# Swapping side chains on an antibody against a phasin

A phenylalanine stands out in this site, one of only two aromatic residues on a helical surface crowded with charged side chains. The target is a phasin family protein from Oceanospirillaceae, possibly a single domain of it, and the binder is an antibody Fv. All structures and binding effects here come from computation, not measurement.

Target sequence: MQDTILTAFTEQAKTMYAPMAKFNSLFVENMEKMTDFQLNAIKSYAEMGLDQMKKASDIKDAESMRSFTSAQAEAASALNKKIMEDAKTFSDMALEFKAQVESIMEEARTTAATTATTAKPATKTTAKTAA

Starting binder: VH: DVQLQESGPSLVKPSQTLSLTCSVTGDSYYGGDWSWIRKFPGNRLEYMGYVDSSGDTNYNPSLKSRISITRDTSKNQYYLDLNSVTTEDTATYYCANMNQYYWGQGTLVTVSA VL: DIVLTQSPATLSVTPGNSVSLSCRASQSVRWKLHWYQQKSHESPRLLIKYATTKNSGIPSRFSGSGSGTDFTLSINSVETEDFGMYFCQQDRSLPLTFGGGTKLEIK

Numbering runs sequentially along each chain and follows no antibody scheme. Binder residues are labelled heavy or light, and the residues they contact are the target's.

The starting design is the first running best. Its light chain meets the target around K33, D36, F37 and E96, while its heavy chain reaches E47, M48, K81 and K82.

## Candidate 1

The swaps are heavy Y30T and S53F with light R30S and T53D. Heavy Y30 rests against M48, heavy S53 hydrogen-bonds to E47, light R30 forms a salt bridge with E32, and light T53 hydrogen-bonds to E96.

This binder is predicted to underperform the running best. Heavy T30 and light S30 hold no lasting contact, heavy F53 only leans on E47, and light D53 puts a negative charge beside E96. Lost contacts and charge repulsion probably both contribute.

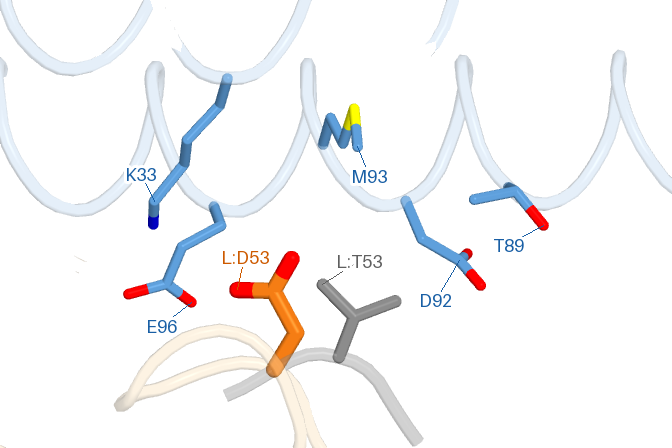
Light T53D near target K33, M93 and E96, with the old side chain gray, the new one orange and target residues blue. Throughout, dashed lines are the polar contacts of just the one model drawn; a bond that most other predictions lack is treated as absent in the text.

## Candidate 2

Heavy G31R in CDR-H1 comes with light Y50Q in CDR-L2. The glycine grazes E47, while the tyrosine lies against K33, F37 and M93 and makes a backbone hydrogen bond with K33.

The predicted effect on binding is unfavorable. No reliable pose emerges. Glutamine may cover the hydrophobic F37 and M93 less well than a ring does, but the arginine could also be responsible.

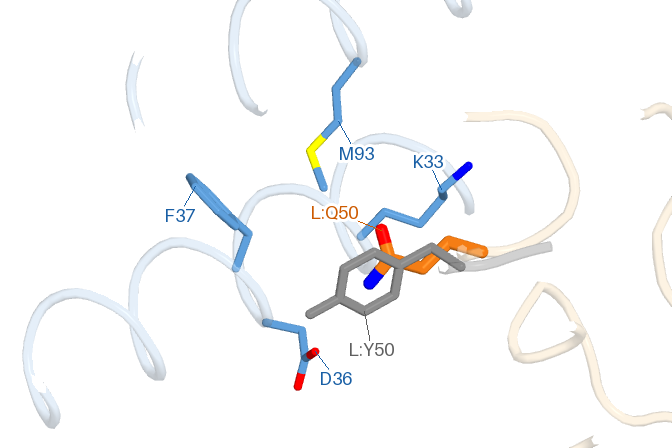
Light Y50Q with target K33, D36, F37 and M93.

## Candidate 3

Heavy G32A and D33R alter neighbors in CDR-H1. Heavy G32 makes a backbone hydrogen bond with E47, and heavy D33 only brushes K43.

Once these swaps are introduced, the modelled interaction stays about the same, and the running best is retained. Neither new residue keeps a contact. Heavy S53 also loses its bond to E47, while heavy Y30 gains packing on A78. The E47 bonds appear dispensable here, or the new packing offsets them.

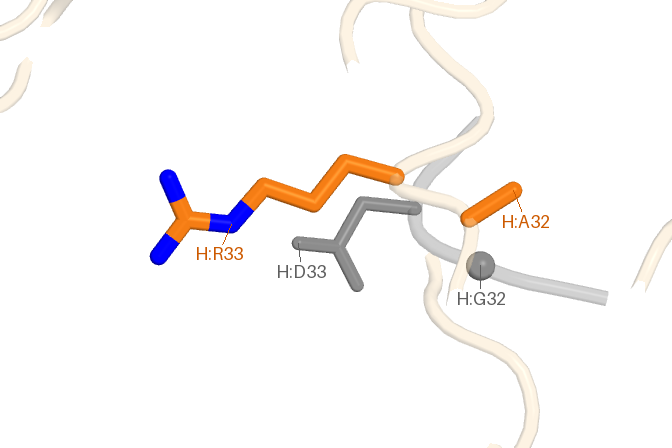
Heavy G32A and D33R, with the old binder laid onto the new pose and no target residue close enough to draw.

## Candidate 4

Heavy Y29F removes a hydroxyl from a ring that skims M48. Light T52P replaces a CDR-L2 threonine that hydrogen-bonds to K33 and E96.

Given this pair, the model expects improved binding, and both swaps enter the running best. Light P52 packs against E96, while heavy F29 has no persistent contact in this pose. The contacts do not explain the gain. Proline may stiffen its loop, but neither swap is tested alone.

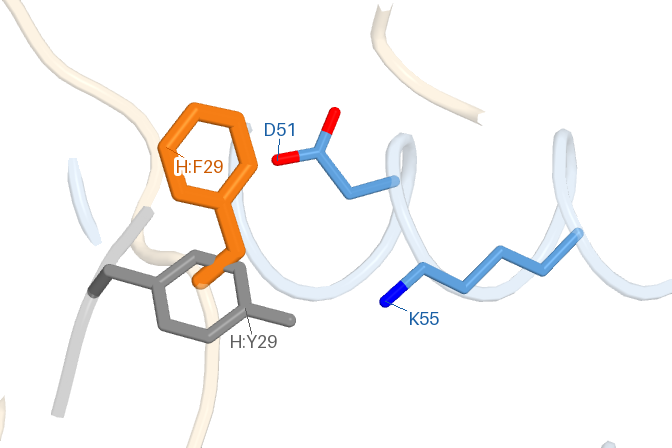
Heavy Y29F with target D51 and K55.

## Candidate 5

Heavy D27G and Y30D both fall in CDR-H1. Heavy D27 is at the fringe of K81, and heavy Y30 lightly touches M48 and D51.

The binder with these swaps is predicted to fall far short of the running best, and it finds no dependable pose. An aspartate near the acidic E47 and D51 could be repelled, and the glycine may loosen the loop.

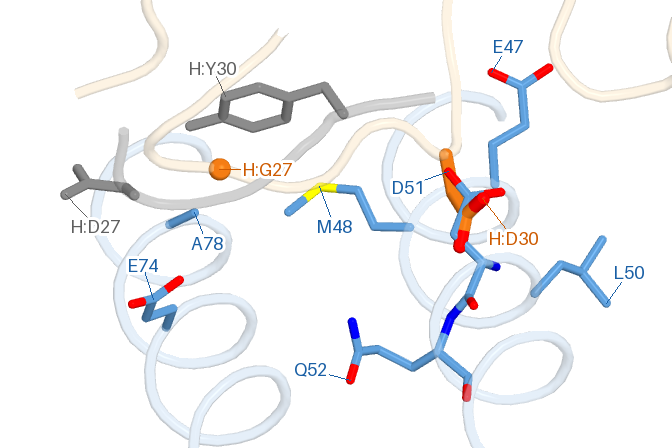
Heavy Y30D and D27G laid onto the earlier design's pose, near target E47, M48, D51 and E74.

## Candidate 6

Heavy D27T, S28T and G31F join light W31F. The heavy residues make only glancing contacts: D27 with K81, S28 with E74 and A78, and G31 with E47 and M48. Light W31 covers E29, K33 and D36.

The computed call is unfavorable. The pose shifts, and heavy F31 settles among S44, Y45, M48, A78, L79 and K82. Heavy T27 makes no contact, heavy T28 stays marginal, and light F31 lies on E32, K33 and D36. The largely hydrophobic patch evidently accepts a ring, but the smaller light-chain ring or the loss of heavy D1's salt bridge with K81 may cost more.

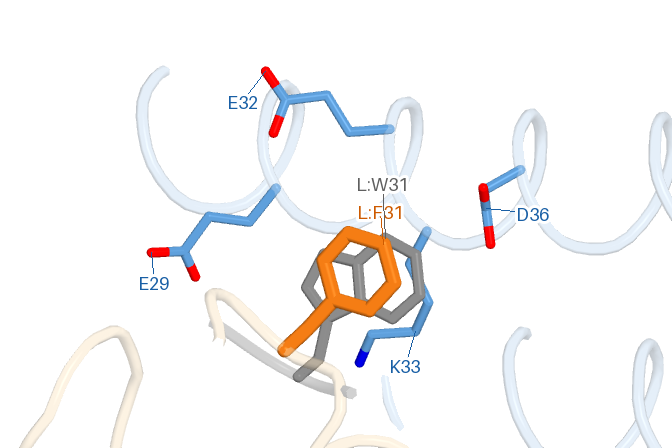
Light W31F with target E29, E32, K33 and D36.

## Candidate 7

The swaps are heavy G32R, S53N and Q100D with light W31E. In the running best, heavy G32 and S53 make backbone hydrogen bonds with E47 and K54, respectively. Heavy Q100 packs against K82, and light W31 against E29, K33 and D36.

With these in place, the predicted interaction weakens sharply, leaving no trustworthy pose. One plausible cause is light E31, which trades a broad ring for a negative charge among E29, E32 and D36.

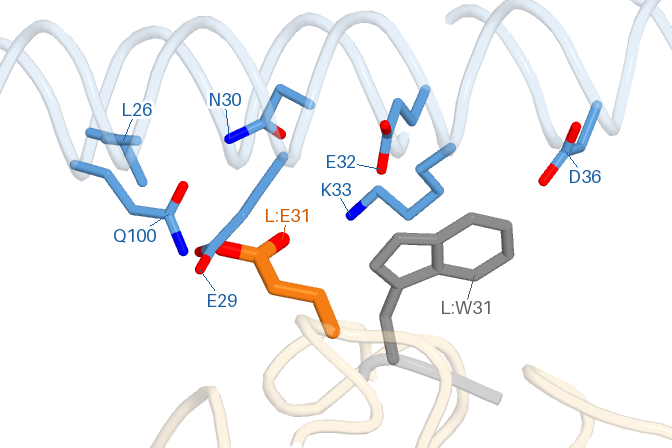
Light W31E with target E29, E32, K33 and D36.

## Candidate 8

Heavy D27E, S53V and Q100N come with light R92Q. Heavy D27 grazes K81, heavy S53 has its backbone bond with K54, and heavy Q100 in CDR-H3 leans on K82. Light R92 has no regular partner.

Given these swaps, the model expects better binding, and all are carried forward. Heavy V53 keeps the K54 bond and adds packing on E47, L50 and D51, while heavy N100 hydrogen-bonds to K82. Heavy E27 brushes S77 and A78, and light Q92 stays clear.

Heavy F29 now sits among S44, Y45, M48, A78, L79 and K82, the patch that heavy F31 occupies in candidate 6. Better burial of nonpolar surface is a likely reason for the gain, though no single swap can be credited.

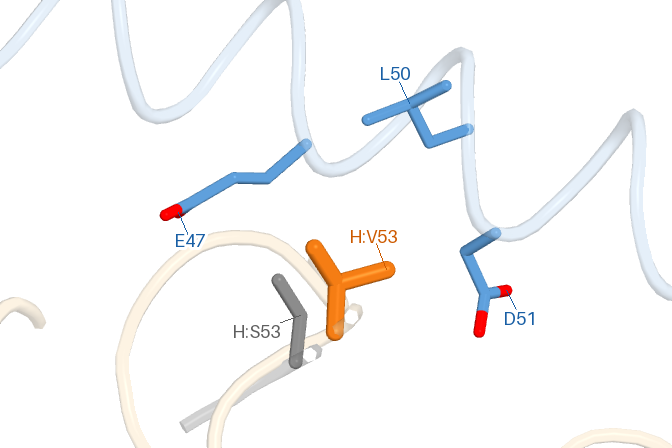
Heavy S53V with target E47, L50 and D51.

## Candidate 9

Heavy F29Y restores the hydroxyl to the ring in the Y45 and L79 patch. Heavy Y30H changes its neighbor, which now packs on M48 and D51.

This binder is predicted to trail the running best. Heavy Y29 reaches only M48 and D51, heavy H30 loses contact, and heavy V53 leaves L50. The patch may disfavor a buried hydroxyl, or the histidine may support the loop less well.

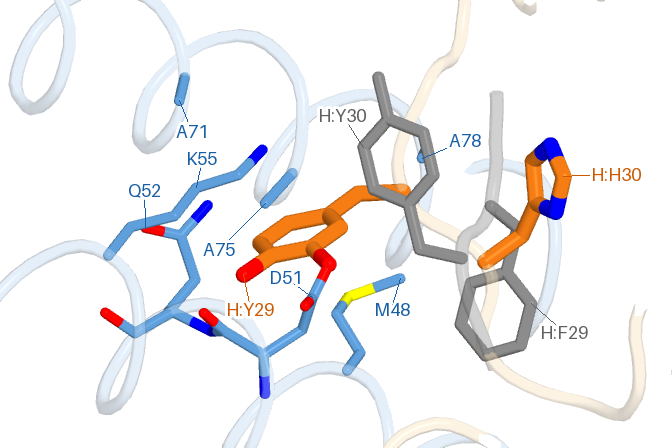
Heavy F29Y and Y30H with target M48, D51, K55 and A78.

## Candidate 10

Heavy E27L and light K32L each replace a charge with leucine. Heavy E27 skims S77 and A78, while light K32 in CDR-L1 forms a salt bridge with D36.

The predicted effect is strongly unfavorable. Neither leucine finds a partner, the pose moves, and heavy F29 loses S44, Y45 and M48. Leucine cannot pair with D36, so the missing salt bridge is the more obvious suspect.

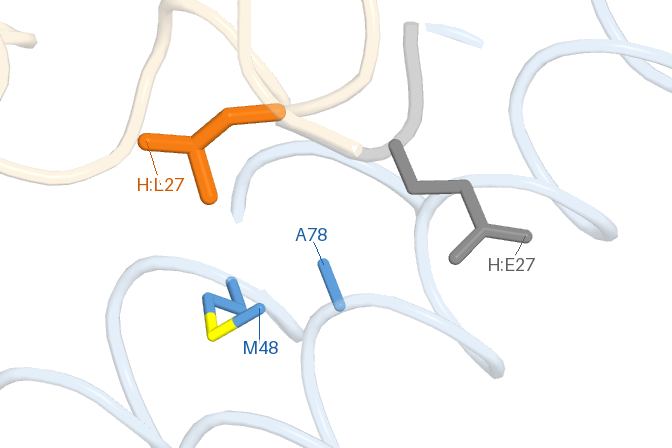
Heavy E27L near target M48 and A78, with the old binder laid onto the new pose.

## Candidate 11

Heavy G32R and V53K bring positive charges toward an acidic stretch. Heavy G32 has its backbone bond with E47, and heavy V53 in CDR-H2 contacts E47, L50, D51 and K54.

Once they are introduced, the modelled interaction weakens greatly. Both new side chains rest on E47 without forming salt bridges, and heavy F29 lets go of S44, Y45 and M48. Their length may disturb the close fit that glycine and valine allow.

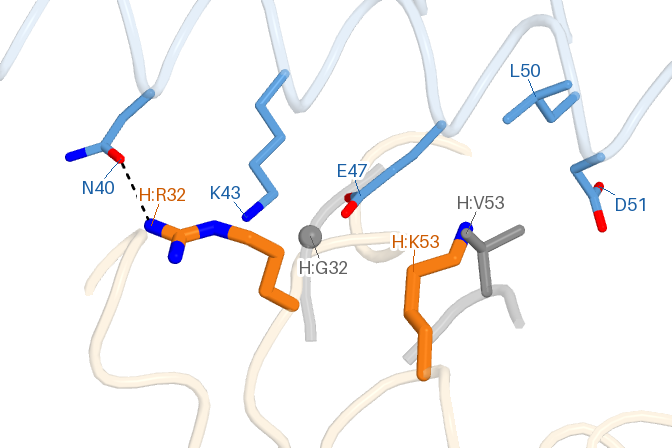
Heavy V53K and G32R with target K43, E47, L50 and D51.

## Candidate 12

Light Y50R and T53R put two arginines into CDR-L2. Light Y50 covers F37 and M93 and has a backbone bond with K33, while light T53 hydrogen-bonds to E96.

Given these swaps, the model expects much diminished binding and cannot place the binder with confidence. Nearby acidic residues are apparently not enough to reward arginine. As in candidate 2, removing the ring from F37 and M93 may be the problem.

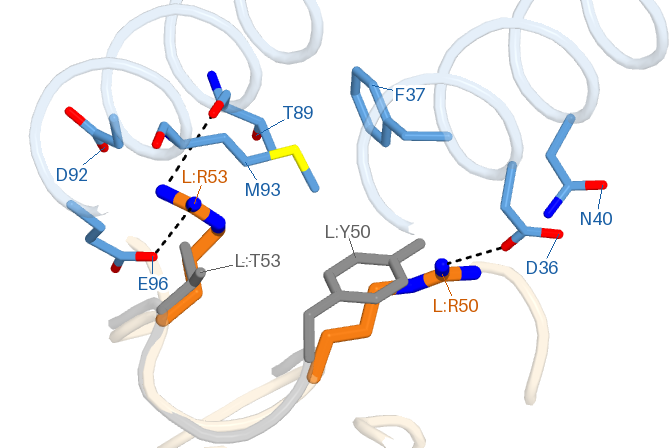
Light T53R and Y50R with target F37, D92, M93 and E96.

## Candidate 13

Heavy S28A, Y30G and G32L accompany light P52F. Heavy S28 brushes M48 and A78, heavy Y30 packs on M48 and D51, and heavy G32 bonds to E47. Light P52 rests on E96.

This binder is predicted to underperform the running best by a wide margin. Heavy A28, heavy G30 and light F52 make only faint contacts, and heavy L32 lies against K43. Heavy G31 gains a backbone bond with S44, but heavy F29 leaves S44, Y45 and M48 for D51. Moving bulk along CDR-H1 seems to unseat the ring.

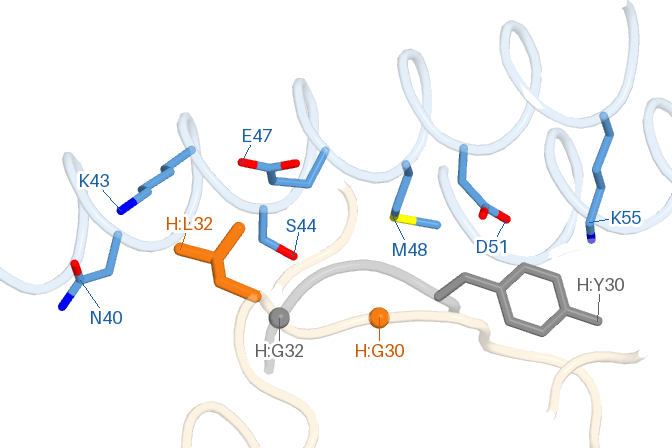
Heavy G32L and Y30G with target K43, S44, E47, M48 and D51.

## Candidate 14

Heavy E27D, light P52T and light Q92R restore starting residues, and heavy V53R joins them. Heavy E27 grazes S77 and A78, heavy V53 contacts E47, L50, D51 and K54, light P52 leans on E96, and light Q92 is unengaged.

The computed call is unfavorable. Heavy R53 forms a salt bridge with D51, light R30 gains one with E32, and light T52 bonds to K33 and E96. Light R92 remains free. However, heavy D27 sits by the like-charged E74, and heavy F29 loses S44, Y45 and A78. The added polar bonds apparently do not repay those costs.

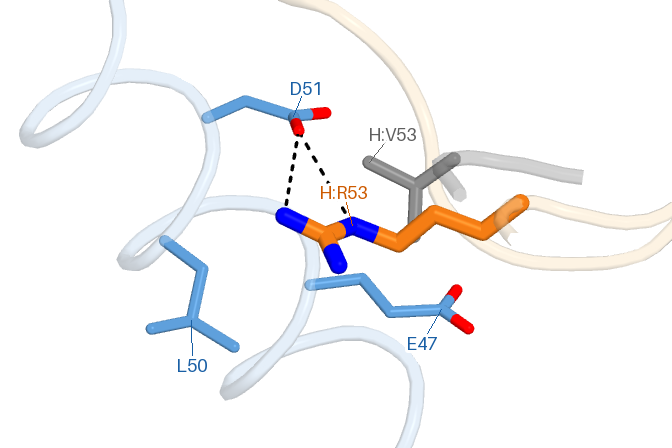
Heavy V53R with target E47, L50 and D51.

## Candidate 15

Heavy Y30W, G31Y, G32N and D33P rewrite a stretch of CDR-H1. Heavy Y30 packs on M48 and D51, and heavy G31 skims S44, E47 and M48. Heavy G32 bonds to E47, with heavy D33 close to that same negative charge.

With these swaps, the predicted interaction becomes far weaker. Heavy W30 covers M48, A75 and A78, heavy Y31 bonds to the A78 backbone and touches K82, and heavy N32 bonds to E47. Heavy P33 makes no contact. Heavy F29 again loses S44, Y45 and M48, suggesting that the new rings compete with it for space.

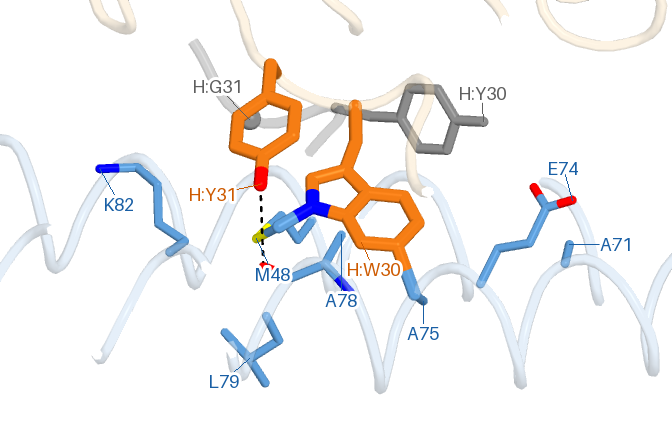
Heavy Y30W and G31Y with target M48, A75, A78 and K82.

## Candidate 16

Light K32Y replaces the lysine paired with D36, and light P52T replaces the proline resting on E96.

Given this pair, the model expects diminished binding. Light Y32 hydrogen-bonds to D36, light R30 takes over the salt bridge, and light T52 bonds to K33 and E96. Although the heavy chain is unchanged, heavy F29 loses S44, Y45 and M48. The light chain may therefore help set the angle at which the heavy chain meets the target.

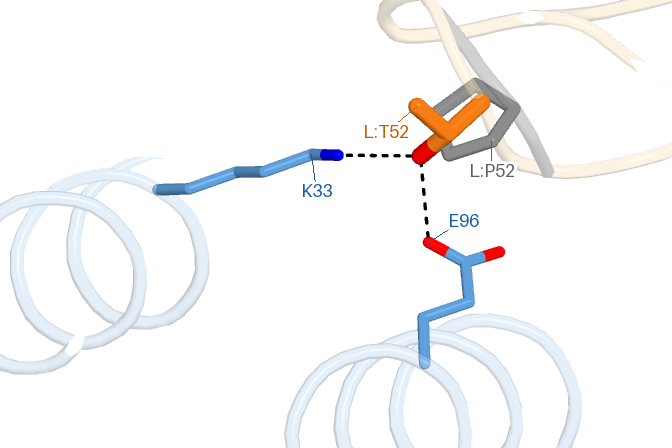
Light P52T with target K33 and E96.

## Candidate 17

Heavy F29I changes the ring seated among S44, Y45, M48, A78, L79 and K82. Light K49D reverses the charge of a framework lysine that packs against and hydrogen-bonds to T89.

The binder with these swaps is predicted to fall well below the running best, with no credible pose. Isoleucine may fill the patch poorly, and aspartate may be too short to reach T89. Their effects cannot be separated.

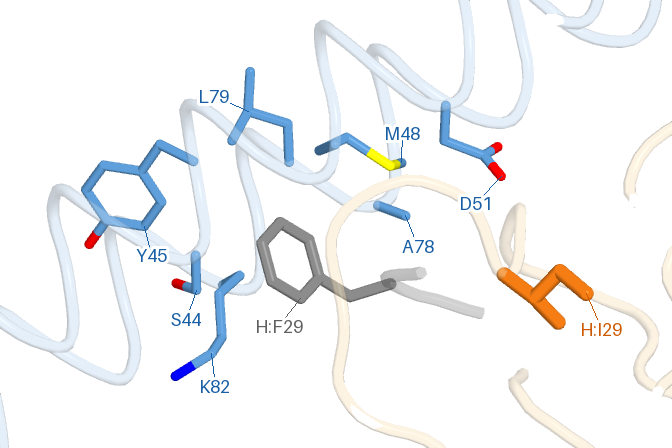
Heavy F29I laid onto the earlier design's pose, with target S44, Y45, M48, A78, L79 and K82.

## The overall best

Candidate 8 is the best design, carrying heavy D27E, Y29F, S53V and Q100N with light T52P and R92Q. It is predicted to bind far better than the start, and its modelled interface is moderately confident.

Final binder: VH: DVQLQESGPSLVKPSQTLSLTCSVTGESFYGGDWSWIRKFPGNRLEYMGYVDVSGDTNYNPSLKSRISITRDTSKNQYYLDLNSVTTEDTATYYCANMNNYYWGQGTLVTVSA VL: DIVLTQSPATLSVTPGNSVSLSCRASQSVRWKLHWYQQKSHESPRLLIKYAPTKNSGIPSRFSGSGSGTDFTLSINSVETEDFGMYFCQQDQSLPLTFGGGTKLEIK

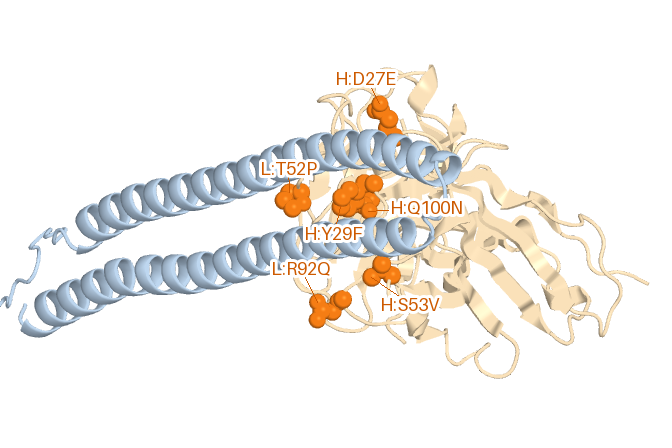
The whole final complex, with the target pale blue, the binder pale orange and side chains that differ from the start as orange spheres.

## What this target wants

Every candidate combines swaps, so preferences at single positions are inferences. On the heavy chain, the predictions favor phenylalanine at 29, seated among the target's Y45, M48, A78 and L79, with tyrosine at 30 and small residues at 31 and 32. They also favor a compact hydrophobic side chain at 53 against L50, and asparagine at 100 to bond with K82. The framework adds support, with heavy R71 paired to D51 and heavy T73 and N76 meeting K55.

On the light chain, the predictions favor tryptophan at 31 across E29, K33 and D36, and tyrosine at 50 over F37 and M93. Lysines at 32 and 49 serve D36 and T89, while proline at 52 and threonine at 53 meet E96.

The changes to avoid are new acidic side chains beside the target's acidic clusters, long basic ones at heavy 53 or in CDR-L2, and extra bulk that displaces heavy F29. Despite all the charge on this surface, the predictions favor well-seated rings and close packing over additional salt bridges.